Q: How does a binder grip a helical surface where an exposed tryptophan and valines lie among acidic and polar side chains?

A: It has to cover the greasy groups while finding partners for any polar groups it takes out of water. Here that problem faces a nanobody against the UPF0147 protein AYL30_000140, from the TACK group. All structures and binding effects described here are computed predictions, not laboratory measurements.

Q: The target sequence is: MSRRKRKIEEYERNIAQAMEILQAISEDTTTPRNIRRAAKNAMDSLQDQSLSHAVRAANAIGILDEISQDPNMPPYTRTRVWNVVSVLENIKD

The starting nanobody is: DVQLVESGGGLVQPGGSLRLSCAASGFTSSGRVDSWFRQAPGKEREFIGAIRLSSGRLYYAVSEKGRFTISRDNSKNTLYLQMNSLRPEDTAVYYCAAHVHFESGGRPVGKDYWGQGTLVTVSS

A model of the two together, with the target as the first chain:
Amino acid sequence: MSRRKRKIEEYERNIAQAMEILQAISEDTTTPRNIRRAAKNAMDSLQDQSLSHAVRAANAIGILDEISQDPNMPPYTRTRVWNVVSVLENIKD
Amino acid sequence: DVQLVESGGGLVQPGGSLRLSCAASGFTSSGRVDSWFRQAPGKEREFIGAIRLSSGRLYYAVSEKGRFTISRDNSKNTLYLQMNSLRPEDTAVYYCAAHVHFESGGRPVGKDYWGQGTLVTVSS
């Protein structure tokens, strides 16, 4: 019970960190529009309160994994996207 | 002290194959993505593909899918790029890179490391 509560709090912290990075990507006008849109879509997925933390994270990772195959994503942006995936990949049911 | 060293570049005829290596040393983080990029003369650096070490998840650029294969030898901490059916437009300097993720002050931090590059020339 106490351990499960700490786990949920950890997941909420990880989602909040991912949201901060994604928001920075979505607001960076030097980043291509399709990548900014993917960041916004991933943020929407993370905020879907009708879903469990694991499902939210998995959906966001799927969006980010797909855009990570774009050969024209700038290296700096690719780093930030991969940071988000690293933060989210530990959220499991 | 982190280091990435590419090798295996050279001259190869069209239709040929080549395997590039990237030896990594000094890394301690498990939150790492190892990748290949290339830069042809007069063009911007282009992503080829990557592997996420934690999951083994592979990423390939759509344009290079099917001809290039990424793999790792974990015992040697070495990343490979197998290139088949090479074409003159594959001529470029090939770079390996490592994206390292860690936490600092409870926040995620990423840092990229780059190798020096190895030249691949595809010409008859």

How do they meet?

A: With each chain numbered sequentially, not by an antibody scheme, binder Val33, Phe47, Ala50 and His99 surround target Trp82. The binder's CDR2 loop reaches target Asp65 and Glu89, while CDR3 extends to target Gln17 and Glu20. Mutations are always in the binder, and each candidate is compared with the baseline, the best design so far.

Q: Val33 in CDR1 rests against target Trp82. What does Val33Trp do to affinity?

A: It sharply reduces predicted affinity, and no reliable bound arrangement emerges. A second bulky indole probably cannot fit beside the target's own.

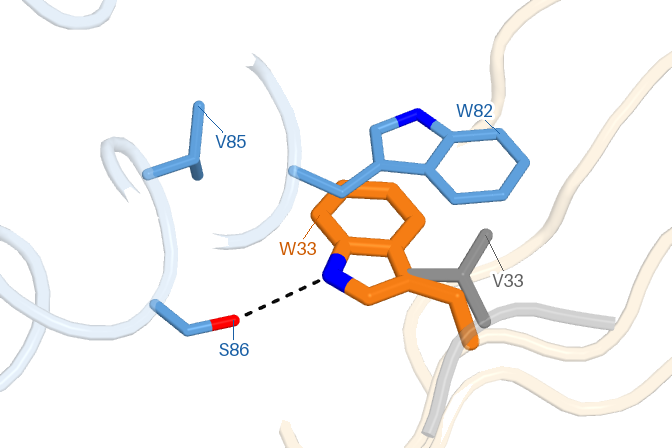
Val33Trp is shown with the old side chain gray, the new one orange, and target Trp82, Val85 and Ser86 blue. Here and below, any dashes link polar atoms that lie close in one sampled model; some don't hold up in repeat predictions, and the text doesn't count them.

Q: Arg52 in CDR2 contacts target Val85 and Ser86. In CDR3, Pro108 lies against target Gln17 and Val87, and Gly110 grazes target Asn83. Does Arg52Pro + Pro108Leu + Gly110Gln improve complementarity?

A: No, predicted binding worsens greatly, and the nanobody's placement becomes uncertain. Proline cannot reproduce arginine's hydrogen bond to target Ser86, but any of these mutations could be responsible.

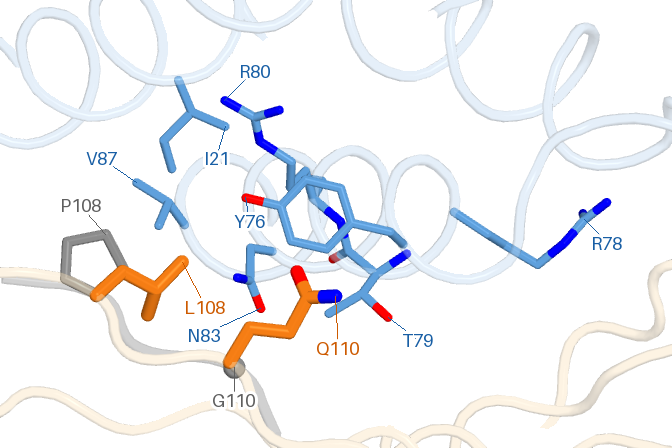
Pro108Leu + Gly110Gln is overlaid on the baseline pose near target Ile21, Thr79, Asn83 and Val87.

Q: Ala50 in CDR2 also touches target Trp82. Does the Ala50Lys candidate bind more tightly or more loosely?

A: Far more loosely, in a prediction that yields no dependable complex. Lysine likely forces a long, charged chain into a snug, nonpolar space.

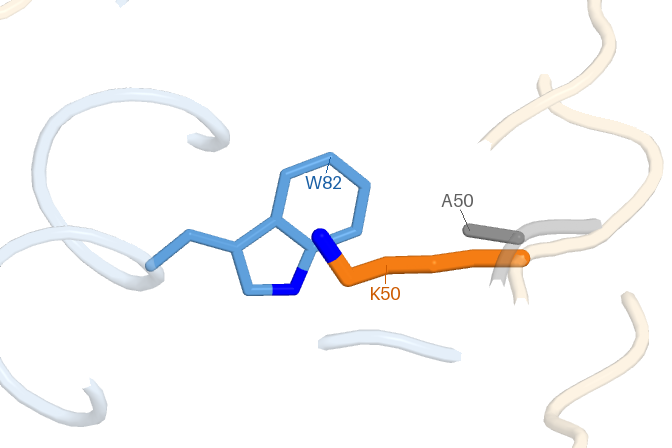
Ala50Lys is overlaid on the baseline pose beside target Trp82.

Q: His99 in CDR3 sits against target Thr79 and Trp82. What happens to affinity when it changes along with Arg52 and Gly110, in Arg52Met + His99Leu + Gly110His?

A: Predicted affinity falls steeply, with no trustworthy pose to inspect. Methionine and leucine give up polar groups and histidine adds bulk, but their effects cannot be separated.

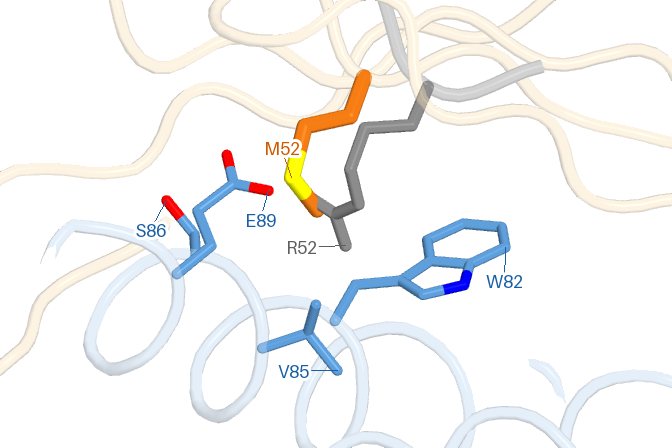
Arg52Met appears with target Trp82, Val85, Ser86 and Glu89.

Q: Does Pro108Ile, replacing the proline against target Gln17 and Val87, improve the fit?

A: Yes, predicted binding improves, and this becomes the baseline. Ile108 keeps the contact with target Val87, and its backbone hydrogen-bonds to target Gln17. Unlike proline, isoleucine has a backbone NH to donate, which may explain the gain. Binder Gly106 loses its own bond to that glutamine, while binder Arg107 settles against it and binder His101 gains a hydrogen bond to target Ser86.

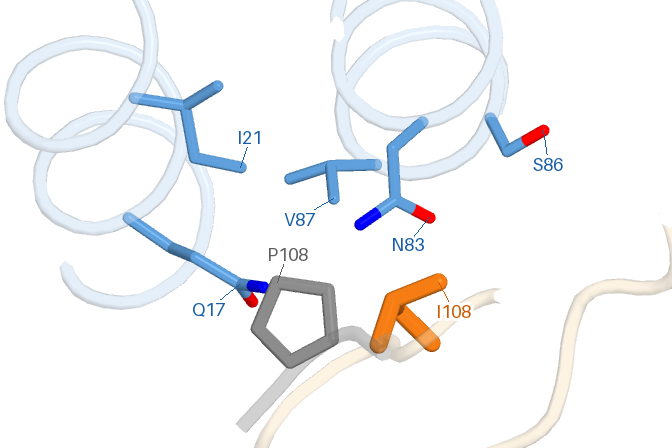
Pro108Ile appears with target Gln17, Ile21, Asn83, Ser86 and Val87.

Q: Arg52 now engages target Trp82, Val85, Ser86 and Glu89. Arg57 in CDR2 forms a salt bridge with target Asp65, and His99 contacts target Thr79 and Trp82. Is binding tighter or looser with Arg52Asn + Arg57Pro + His99Gly?

A: Much looser, by prediction, and no convincing pose remains. Removing positive charges near the target's acids along with a ring beside its tryptophan plausibly strips away too much support.

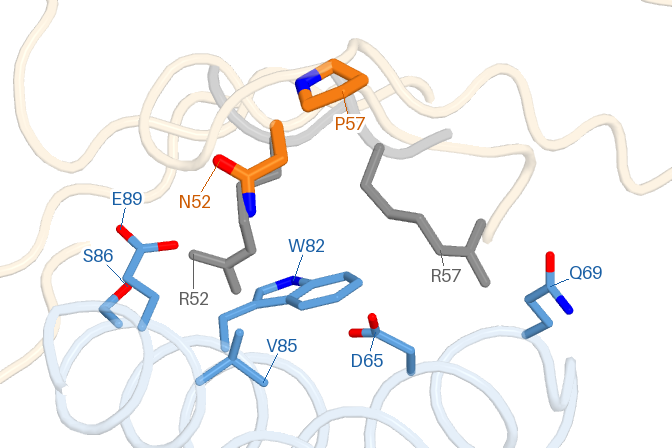
Arg52Asn + Arg57Pro is overlaid on the baseline pose near target Asp65, Trp82, Ser86 and Glu89.

Q: Ser54 in CDR2 hydrogen-bonds to target Glu89. How does Ser54Arg affect affinity?

A: It greatly reduces computed affinity. The arginine forms a salt bridge with target Glu89 and a hydrogen bond to target Asn90. However, binder Arg52 loses its bond to the backbone of target Trp82, and the backbone of binder Tyr60 lets go of target Gln69. Accommodating the longer chain may cost more than the charge pair returns.

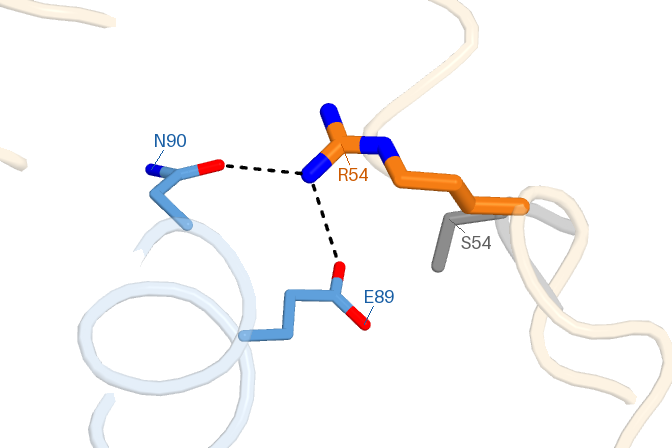
Ser54Arg appears with target Glu89 and Asn90.

Q: In CDR3, Glu103 and Ser104 have no lasting target contact, and Val109 only brushes target Asn83. Does Glu103Tyr + Ser104Tyr + Val109Tyr improve complementarity?

A: Yes, modelled binding improves, and the tyrosines join the baseline. They touch little: Tyr103 skims target Ser86, Val87 and Asn90, Tyr109 brushes target Asn83, and Tyr104 has no regular partner. Binder Ile108 gains packing against target Gln17 and Asn83, as does binder Arg57 against target Asp65, though binder Arg107 leaves target Gln17. The benefit may come through loop shape, and no single tyrosine can be credited.

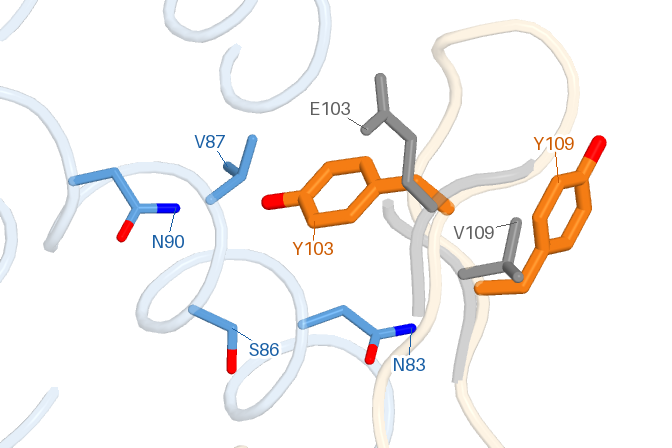
Glu103Tyr + Val109Tyr appears with target Asn83, Ser86, Val87 and Asn90.

Q: His99 now also hydrogen-bonds to target Asn83, Gly106 grazes target Gln17, and Ile108 spans target Gln17, Asn83, Ser86 and Val87. Does His99Arg + Gly106Arg + Ile108Leu tighten or loosen binding?

A: It is expected to loosen it greatly, with no well-defined complex. The large arginines may crowd the interface, although leucine could also contribute.

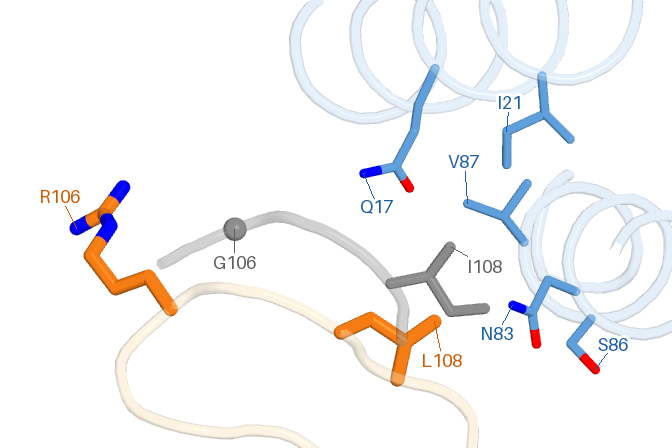
Gly106Arg + Ile108Leu is overlaid on the baseline pose near target Gln17, Ile21, Asn83 and Val87.

Q: Gly31 in CDR1 has no persistent target contact, and Tyr103 and Tyr109 touch only lightly. What does Gly31Thr + Tyr103Glu + Tyr109Val do to affinity?

A: It reduces predicted affinity. Thr31 and Glu103 find no stable partner, and Val109 brushes target Asn83. Binder Ile108 loses its packing against target Gln17 and Asn83, and binder His99 its bond to that asparagine. This fits an indirect role for the removed tyrosines, though Gly31Thr clouds the comparison.

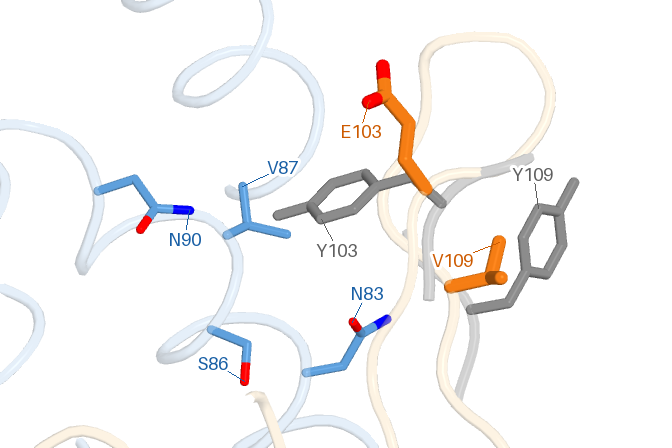
Tyr103Glu + Tyr109Val appears with target Asn83, Ser86, Val87 and Asn90.

Q: Arg52 lies against target Val85 and hydrogen-bonds to target Ser86 and the backbone of target Trp82. Does Arg52Trp make a better match?

A: No, predicted binding is far worse. Tryptophan covers the same residues without those hydrogen bonds. The binder's framework gains contacts with target Pro71 and Arg78, but binder Ser54 loses its bond to target Glu89, and packing at target Asp65 and Gln69 thins. Aromatic bulk seems a poor substitute for arginine's flexible reach and polar tip.

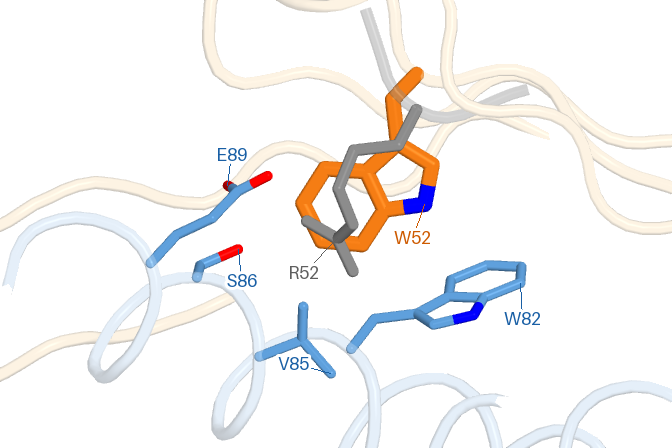
Arg52Trp appears with target Trp82, Val85, Ser86 and Glu89.

Q: Gly31Thr + Tyr103Glu + Ile108Leu changes two peripheral residues again, plus the isoleucine reaching from target Gln17 to Val87. Is that tighter or looser?

A: Far looser in the prediction, even though Glu103 forms a salt bridge with target Arg13 and a hydrogen bond to target Gln17. Leu108 retains target Asn83 and Val87 but loses Gln17 and Ser86, and binder His99 no longer bonds to target Asn83. Isoleucine's branching close to the backbone may fit better, but this candidate does not isolate it.

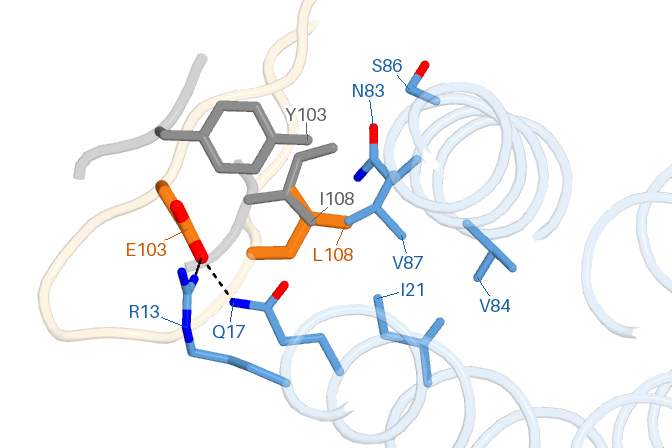
Tyr103Glu + Ile108Leu appears with target Arg13, Gln17, Asn83 and Val87.

Q: Gly110 just reaches target Asn83. What is the effect of Gly110Arg on affinity?

A: A large predicted drop. Arg110 leans on target Thr79, and contacts appear elsewhere with target Pro71, Pro75 and Trp82. Yet binder Tyr59 and Tyr60 lose contacts with target Gln69, and binder Ile108 its packing against target Gln17. A long side chain here may nudge the interface out of register.

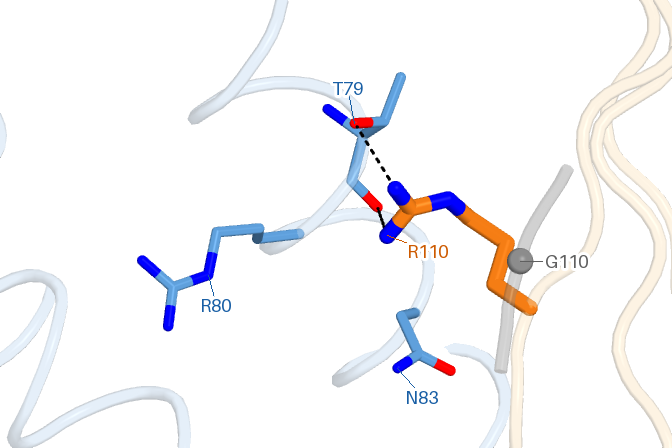
Gly110Arg appears with target Thr79, Arg80 and Asn83.

Q: Arg107 in CDR3 forms a salt bridge with target Glu20. Does Arg107Asn improve complementarity?

A: No, computed binding worsens greatly. The short, neutral asparagine merely grazes target Gln17. With other contacts intact, the missing charge pair is the likely cause.

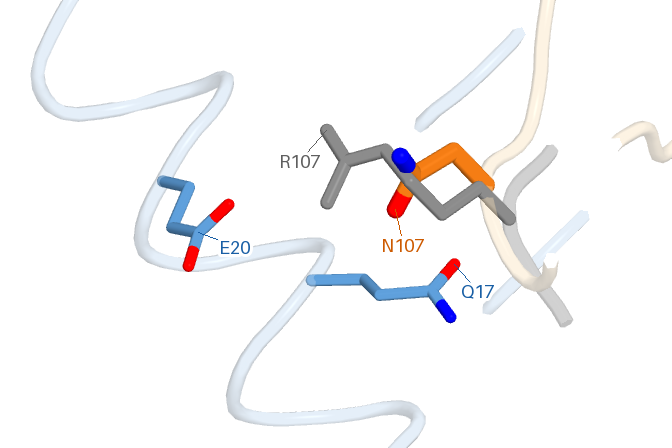
Arg107Asn appears with target Gln17 and Glu20.

Q: His101 in CDR3 touches and hydrogen-bonds to target Ser86. Does the His101Pro candidate hold more tightly or more loosely?

A: More tightly, by prediction, so it becomes the baseline. Pro101 still rests on target Ser86 without the hydrogen bond, and binder Asp112 loses its bond to target Thr79. The contacts do not explain the gain; proline may stiffen the loop in a suitable shape.

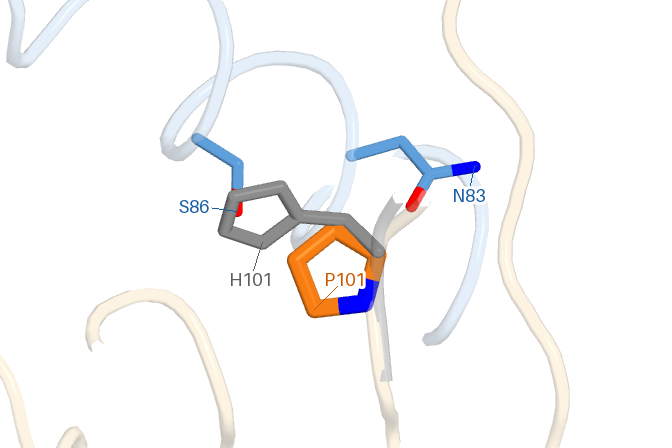
His101Pro appears with target Asn83 and Ser86.

Q: Arg52 still engages target Trp82, Val85 and Ser86. What does Arg52Tyr do to affinity?

A: It lowers modelled affinity severely. Tyrosine lies against target Trp82 and Val85 without arginine's hydrogen bonds. The nanobody shifts, shedding contacts with target Asp65 and Gln69, which suggests that arginine helps position its neighbours.

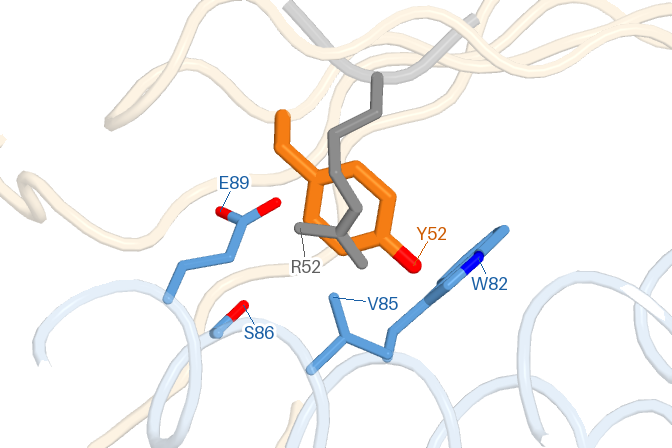
Arg52Tyr appears with target Trp82, Val85, Ser86 and Glu89.

Q: Ser35 in CDR1 has no consistent target contact. Tyr59 in CDR2 hydrogen-bonds to target Asp65 and lies along target Ser68 and Gln69, while Ile108 holds target Gln17, Asn83, Ser86 and Val87. Does Ser35Arg + Tyr59Phe + Ile108Thr improve the fit?

A: No, predicted binding is much worse, and the pose is unresolved. Added charged bulk, a missing hydroxyl and a smaller, more polar residue at 108 could each contribute.

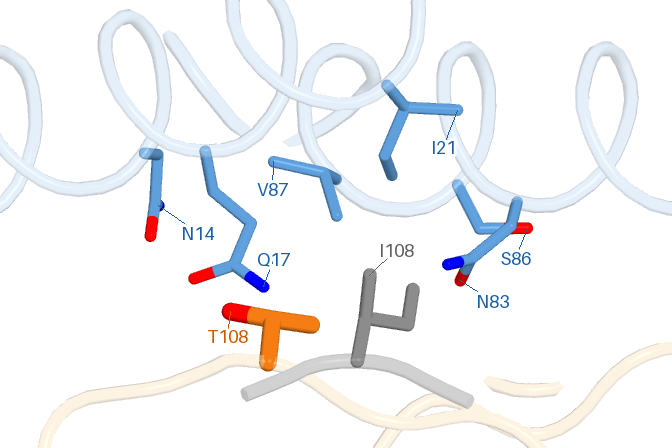
Ile108Thr appears with target Gln17, Asn83, Ser86 and Val87.

Q: Which design is best overall?

A: The one carrying His101Pro + Glu103Tyr + Ser104Tyr + Pro108Ile + Val109Tyr, all in CDR3. It is predicted to bind far better than the start, with a confidently modelled interface.

Its sequence is: DVQLVESGGGLVQPGGSLRLSCAASGFTSSGRVDSWFRQAPGKEREFIGAIRLSSGRLYYAVSEKGRFTISRDNSKNTLYLQMNSLRPEDTAVYYCAAHVPFYYGGRIYGKDYWGQGTLVTVSS

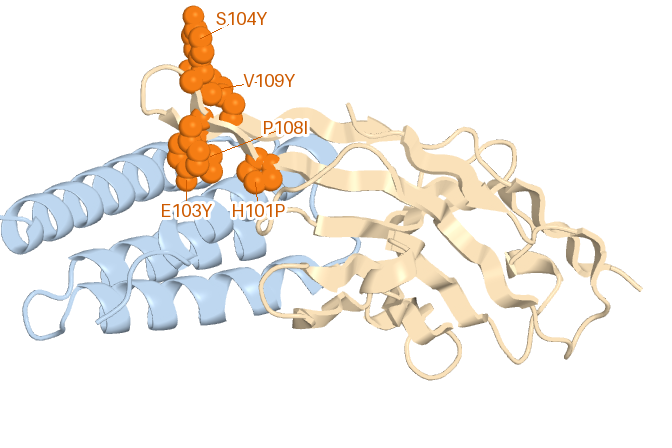
The final complex shows the target in pale blue and the binder in pale orange, with side chains that differ from the start as orange spheres.

Q: What does this target want from a binder?

A: The predictions favor small, nonpolar binder residues, Val33 and Ala50, around target Trp82, with binder His99 alongside. They favor binder Arg52 for hydrogen bonds to that helix, and binder Arg107 for its charge opposite target Glu20. The best design also keeps binder Ser54 at target Glu89, and binder Arg57 and Tyr59 at target Asp65, though positions 57, 59 and 99 are never changed alone.

In CDR3, they favor isoleucine at 108, offering a backbone bond to target Gln17 and a hydrocarbon surface to target Val87, along with proline at 101 and the tyrosines as a group. They disfavor bulk beside target Trp82, aromatic replacements for binder Arg52, and arginine at binder positions 54 or 110. A new salt bridge is no assurance of better predicted binding when existing contacts are lost with it.